Student: The site centers on a tyrosine lying between two cysteines, in a glutaredoxin domain-containing protein from Anaerofustis.

The target sequence is: MSRVTIYTTKTCPYCKMAKELLTQKGIDFEERILEFGSEELTELVKKTHHRTVPQIFFGEEFIGGYDDLQKYLTTKEFIEK

The starting minibinder, 82 residues long, is: SPKEAFFDSLLRGVQSDDENVRLEAVDAGMHFAFKTGQKPLMARLHRAAEDDDPEEMARTINQMREVAEKIKDEDDFRAILN

Co-folded model of the target and the binder:
């Protein structure tokens, strides 16, 4: 399975929920905690055009945020029968 | 007042041309909703931000302001923001 990366901030409520969901599914992930105003966050938002945190990648594929992760994991399970 | 300053800053932030400023404002608003147990408002703001709907973001933030008006103690309000 490709490495999962989740980009977060310290105050982000949905970031906690996303990490809990990944853990419940047994999916290992790397968390990158970003600071508001940082170059890394600026470049991330420019790359993804996603306007909230968390921002979640499976390998190089951008999945989206928490709602997108929920859908992706449901769809991925269906596709991988 | 601290409440007025906070919510005015959120309203300005969600309409900013700077994507980092917008993201920070949305995060702060969702954090307030989370800390006050306002899950429907948190979800509403989250959806409005994903849809890039500044009018819906503003409406949601103004509803959060109404919640904050019920918090009379300034120290309680400041604690929520932490």
């Amino acid at each position: 399975m490709s490495r999962v990366t989740i980009y977060t901030t310290k105050t982000c409520p949905y970031c906690k929920m996303a990490k809990e969901l990944l853990t419940q599914k047994g999916i290992d992930f790397e968390e990158r905690i970003l600071e508001f105003g940082s170059e890394e966050l600026t470049e991330l938002v420019k790359k993804t055009h996603h306007r909230t945190v968390p921002q979640i990648f499976f390998g190089e594929e951008f999945i989206g945020g928490y709602d997108d992760l929920q859908k992706y994991l449901t769809t991925k399970e269906f596709i991988e029968k | 007042s601290p409440k007025e300053a906070f919510f005015d800053s959120l309203l300005r932030g969600v309409q900013s041309d700077d994507e980092n400023v917008r993201l920070e404002a949305v995060d702060a608003g969702m954090h307030f909703a989370f800390k006050t147990g306002q899950k429907p408002l948190m979800a509403r703001l989250h959806r409005a931000a994903e849809d890039d709907d500044p009018e819906e973001m503003a409406r949601t933030i103004n509803q959060m302001r109404e919640v904050a008006e019920k918090i009379k103690d300034e120290d309680d309000f400041r604690a929520i923001l932490n």

How do they meet?

Tutor: The binder's second and third helices cover the target's Pro13 and Tyr14, the loops carrying Phe36 and Thr52, and the helix carrying Val45. All structures and binding changes here are computed, and none has been checked by experiment. Each variant is compared with the parent sequence, the best design up to that point.

Student: Is the binder mutation E19A likely to harm binding?

Tutor: No, it is likely neutral, and the parent stays. Glu19, on the second helix, rests against the target's Val45. Alanine hardly reaches it, so that contact seems dispensable.

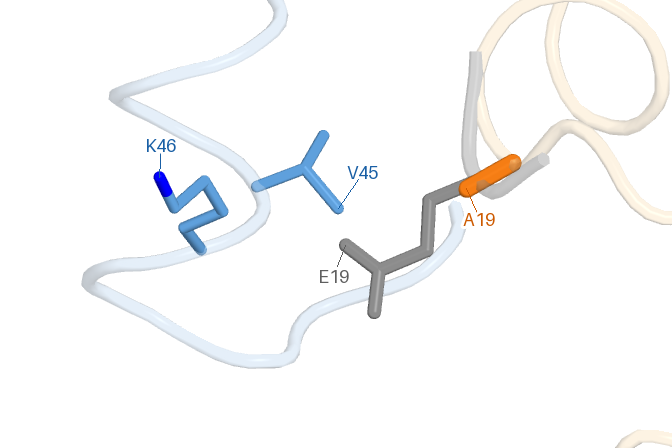
E19A near the target's Val45 and Lys46, with the old side chain gray, the new one orange and target residues blue. The close-ups each come from a single predicted structure, whose polar contacts are dashed; a bond that most other predictions lack is treated as absent in the text.

Student: Which way does binding move with L23K?

Tutor: Sharply downward, in the prediction. Leu23, one turn along, nestles among the target's Phe36, Leu41, Arg51 and Thr52. Lysine yields no reliable pose, probably because a charge is costly to bury there.

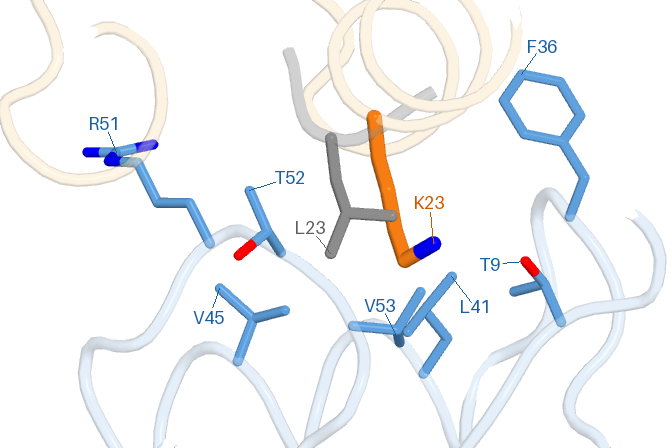
L23K among the target's Phe36, Leu41, Arg51 and Thr52.

Student: Is M42I/H46R a better binder than the parent?

Tutor: No, it is predicted to be poorer. On the third helix, Met42 lies against the target's Pro13 and Tyr14, and His46 against its Tyr14 and Thr52. The variant's placement is uncertain, and either mutation could be responsible.

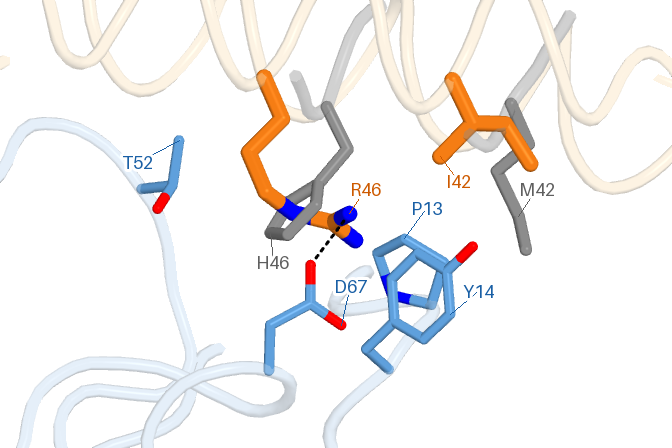
M42I/H46R beside the target's Pro13, Tyr14 and Thr52.

Student: Is L23E better, worse or the same?

Tutor: Worse, as modelled, with no dependable pose. Both charges now fare badly in place of leucine, which suggests that this pocket needs a nonpolar occupant.

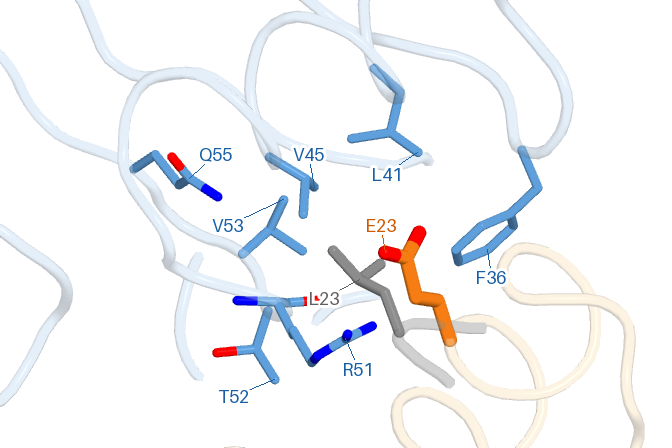
L23E with the target's Phe36, Leu41, Arg51 and Thr52.

Student: Would you label M42F beneficial, detrimental or neutral?

Tutor: Detrimental, by prediction, and the complex is left poorly defined. Flexible methionine may mold itself to the target's Pro13 and Tyr14 in a way that a rigid ring cannot.

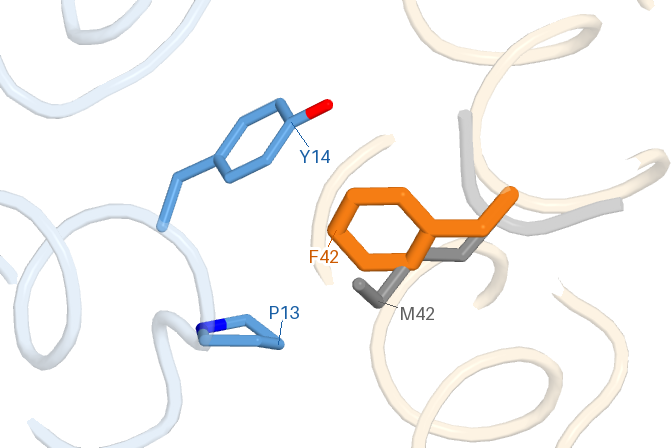
M42F next to the target's Pro13 and Tyr14.

Student: Does D27T bind less well than the parent?

Tutor: No, it is predicted to bind better, and it becomes the parent sequence. Asp27, on the second helix, hydrogen-bonds to the target's Thr11 and touches Phe36. Threonine gives up that bond but packs against both Cys12 and Phe36. An uncharged side chain with a methyl group plausibly suits these nonpolar neighbors.

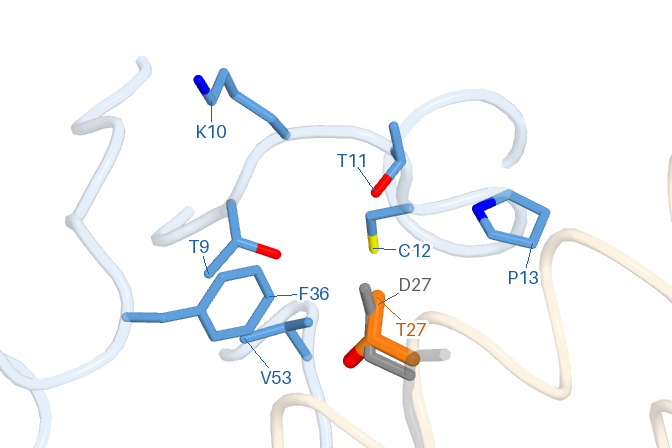
D27T near the target's Thr11, Cys12 and Phe36.

Student: Is N20Q likely to be harmful?

Tutor: No, likely neutral, so it is not kept. Asn20, also on the second helix, touches the target's Gly37 and hydrogen-bonds to Thr42. Glutamine preserves both contacts, reaches Leu41 and bonds to the backbone of Gly37 and Ser38. However, the binder's His46 loses a hydrogen bond to the target's Thr52, perhaps offsetting the additions.

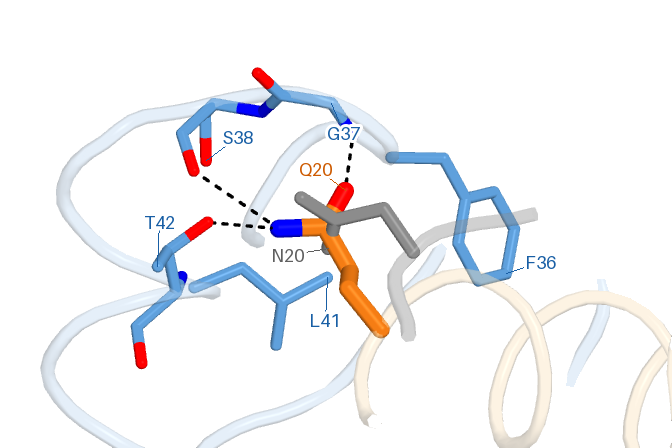
N20Q beside the target's Gly37, Ser38, Leu41 and Thr42.

Student: In which direction does V26I move binding?

Tutor: Downward, as computed. Val26, on the second helix, only grazes the target's Thr52, and isoleucine merely brushes Arg51 as well. The extra bulk may shift the fit: despite small gains elsewhere, the binder's Thr27 loses the target's Cys12, and its Glu50 loses a backbone hydrogen bond with the target's Arg51.

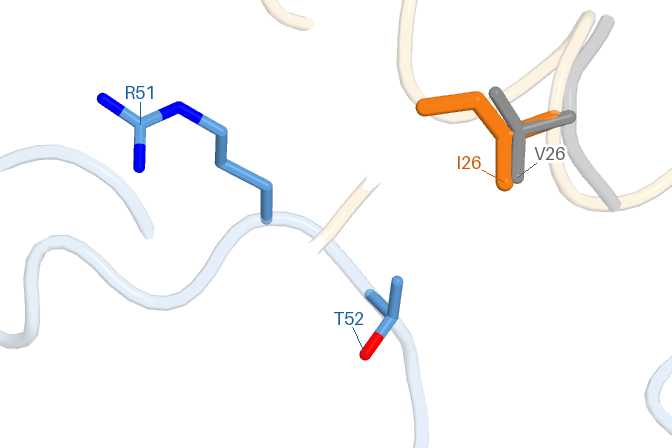
V26I facing the target's Arg51 and Thr52.

Student: Does M30D make a better binder than the parent?

Tutor: Yes, it is predicted to be better, and it is carried forward with D27T. Met30, on the second helix, touches the target's Tyr14, whereas aspartate meets both Pro13 and Tyr14. The binder's Leu23 also gains the target's Val53. Pro13 and Tyr14 begin a helix, where a negative charge is often welcome, though that explanation is an inference.

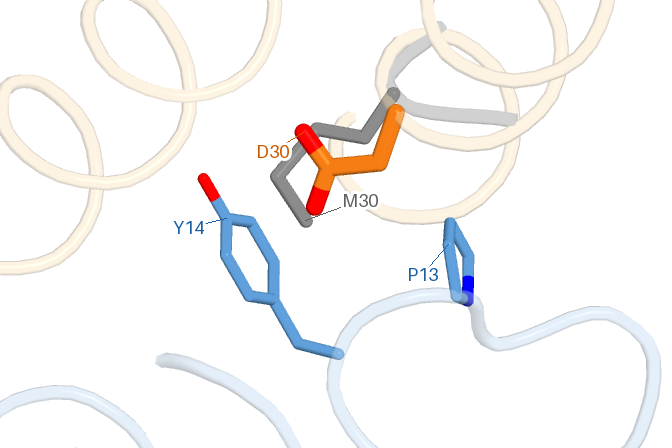
M30D against the target's Pro13 and Tyr14.

Student: Is E19K better, worse or unchanged?

Tutor: Much worse, in the prediction. Lysine touches the target's Val45 just as glutamate does, so the contacts do not explain it. Repulsion from the target's nearby Lys46 is possible, and would fit with uncharged alanine being tolerated.

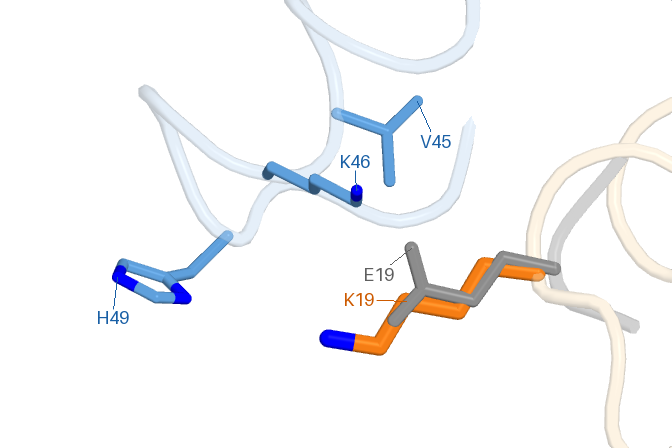
E19K near the target's Val45, Lys46 and His49.

Student: Which label fits N20Q/M42I: beneficial, detrimental or neutral?

Tutor: Strongly detrimental, as modelled. No reliable pose replaces the parent's, in which Asn20 bonds to the target's Gly37 and Thr42, and Met42 covers its Pro13 and Tyr14. N20Q is neutral in an earlier parent, so suspicion falls on M42I, but that mutation is not tested alone.

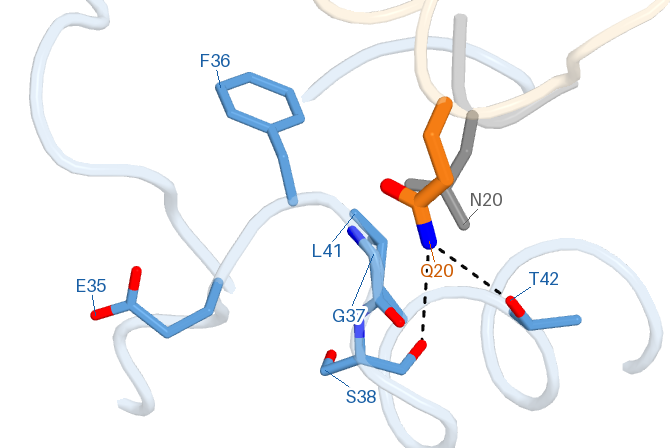
N20Q with the target's Gly37, Ser38, Leu41 and Thr42.

Student: Does R47K bind less well?

Tutor: No, it is expected to bind just as well, and the parent stays. Arg47, on the third helix, forms a salt bridge with the target's Asp67, while lysine finds no lasting partner. That bridge apparently contributes little.

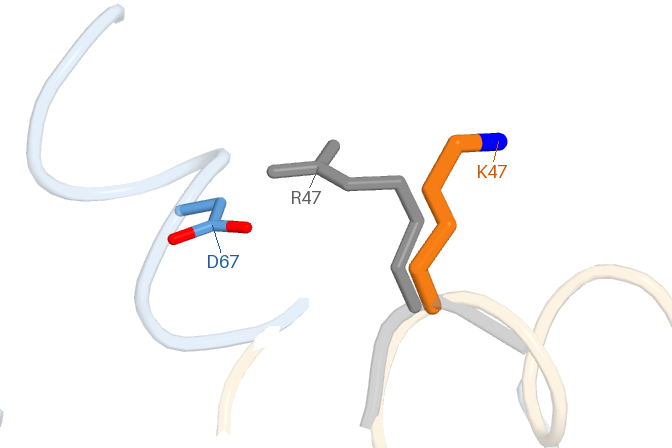
R47K and the target's Asp67.

Student: Is F34V/H46L likely to hurt binding?

Tutor: Yes, it is likely very harmful. Phe34, on the second helix, leans on the target's Pro13, while His46 touches its Tyr14 and hydrogen-bonds to Thr52. The variant removes both rings and has no trustworthy pose, so the blame cannot be divided.

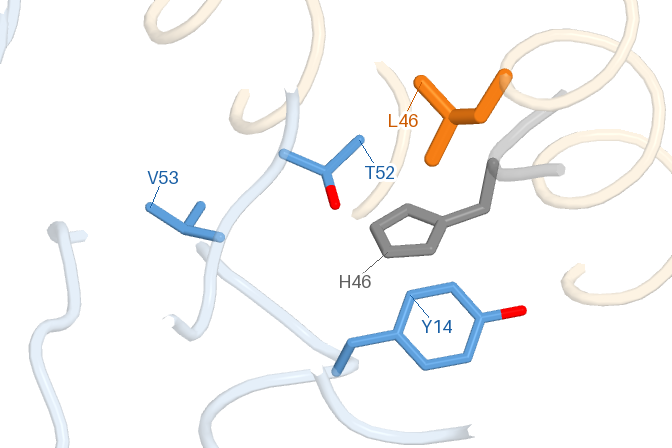
H46L, laid onto the parent's pose, near the target's Tyr14, Thr52 and Val53.

Student: Where does binding go with A49R?

Tutor: Far downward, by prediction. Ala49, on the third helix, lightly touches the target's Arg51 and Thr52. Arginine leaves the pose unresolved, possibly because it crowds that loop and brings two positive charges together.

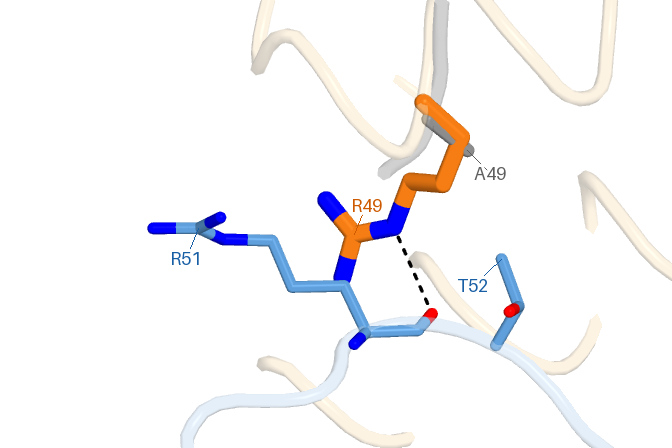
A49R facing the target's Arg51 and Thr52.

Student: Is H46R alone a better binder than the parent?

Tutor: No, it is predicted to be far poorer. Arginine still touches the target's Tyr14 but loses histidine's packing and hydrogen bond with Thr52. The compact ring seems better shaped to span the two.

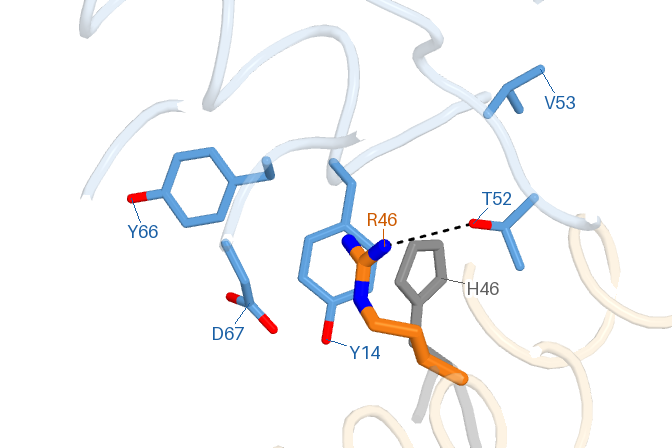
H46R near the target's Tyr14, Thr52 and Asp67.

Student: Is N20V/K70G better, worse or the same?

Tutor: Better, as computed, and both mutations join the parent sequence. Val20 trades asparagine's hydrogen bonds for packing against the target's Leu41, Thr42 and Val45, a largely nonpolar patch. The binder's Glu24 gains a bond to the target's Gly37 backbone, and its Leu23 exchanges the target's Phe36 for Arg51. Position 70, on the fourth helix, has no steady contact before or after. Valine offers the more visible explanation, but neither mutation is isolated.

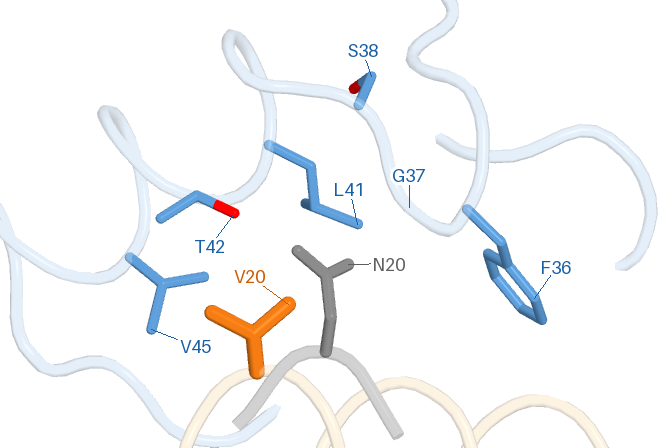
N20V beside the target's Gly37, Leu41, Thr42 and Val45.

Student: Is H46F/A49G beneficial, detrimental or neutral?

Tutor: Highly detrimental, in the prediction. Phe46 keeps histidine's contacts with the target's Tyr14 and Thr52, and Gly49 still skims its Arg51 and Thr52, so contacts give no explanation. Phenylalanine lacks histidine's polar nitrogens and glycine tends to loosen helices; either could matter.

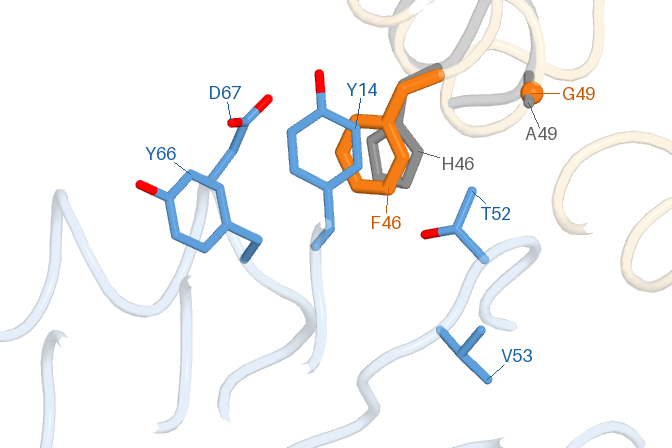
H46F/A49G near the target's Tyr14, Thr52 and Val53.

Student: Does E50Q bind less well than the parent?

Tutor: Yes, less well, as modelled. Glu50, on the third helix, packs against and hydrogen-bonds to the target's Thr52. Glutamine retains only the backbone hydrogen bond with the target's Arg51. The charged carboxylate is probably the stronger partner for threonine's hydroxyl.

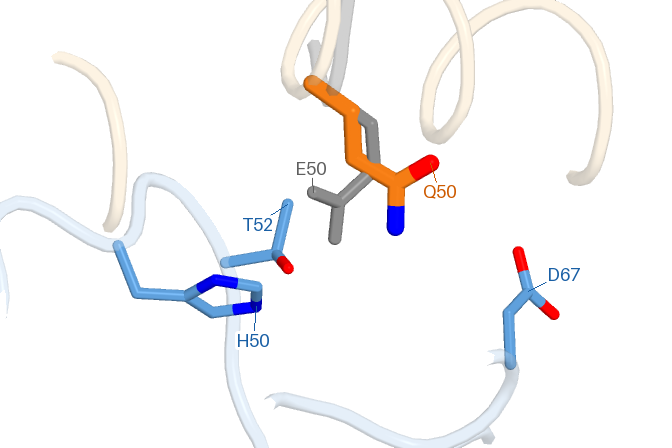
E50Q beside the target's His50, Thr52 and Asp67.

Student: Is L23M/E50Q likely to be harmful?

Tutor: Yes, likely harmful. Met23 adds the target's Phe36 and Val45 but loses Val53. Gln50 holds the target's Thr52 here and loses the Arg51 bond instead, so glutamine keeps only part of glutamate's contacts in either variant. Since E50Q alone is already unfavorable, methionine shows no rescue, and its own effect is unclear.

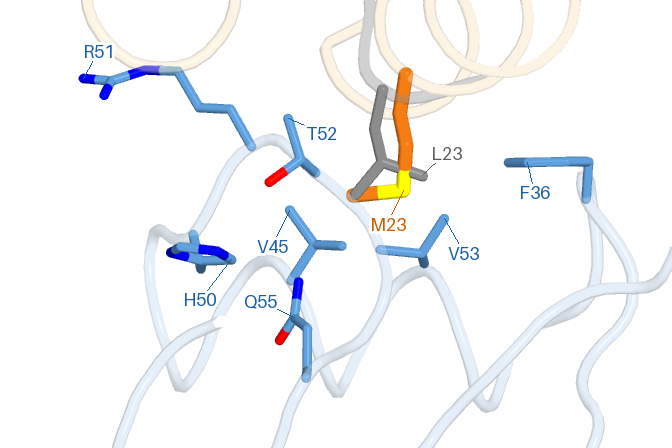
L23M among the target's Phe36, Val45, Arg51, Thr52 and Val53.

Student: Which design comes out best overall?

Tutor: The one carrying N20V/D27T/M30D/K70G. It is predicted to bind far better than the starting design, with a confidently modelled interface.

Its sequence is: SPKEAFFDSLLRGVQSDDEVVRLEAVTAGDHFAFKTGQKPLMARLHRAAEDDDPEEMARTINQMREVAEGIKDEDDFRAILN

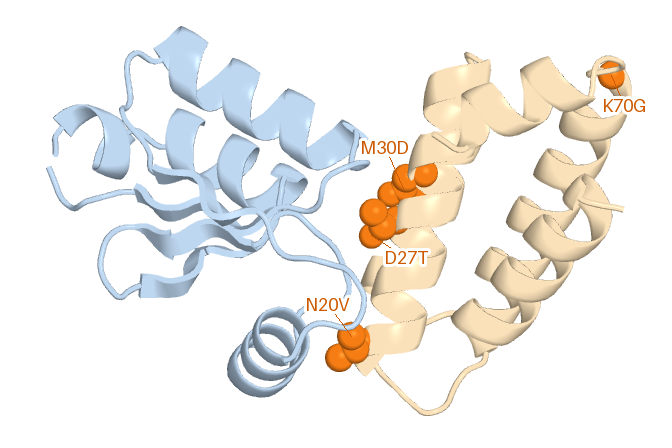
The whole final complex, with the target pale blue, the binder pale orange and side chains that differ from the start as orange spheres.

Student: What does this target want from a binder?

Tutor: Along the binder's second helix, the predictions favor leucine at 23, in the pocket formed by the target's Leu41, Arg51, Thr52 and Val53. They favor small, uncharged threonine at 27 against the target's Cys12 and Phe36, and aspartate at 30 beside its Pro13 and Tyr14. Valine suits position 20, although its evidence is shared with K70G.

On the third helix, they favor flexible methionine at 42 over the target's Pro13 and Tyr14, histidine at 46 between its Tyr14 and Thr52, and glutamate at 50 bonding to its Thr52. The binder's Glu19 contact and Arg47 salt bridge appear optional. The predictions argue against either charge at 23, lysine at 19, phenylalanine at 42, arginine at 46 or 49, and extra bulk at 26.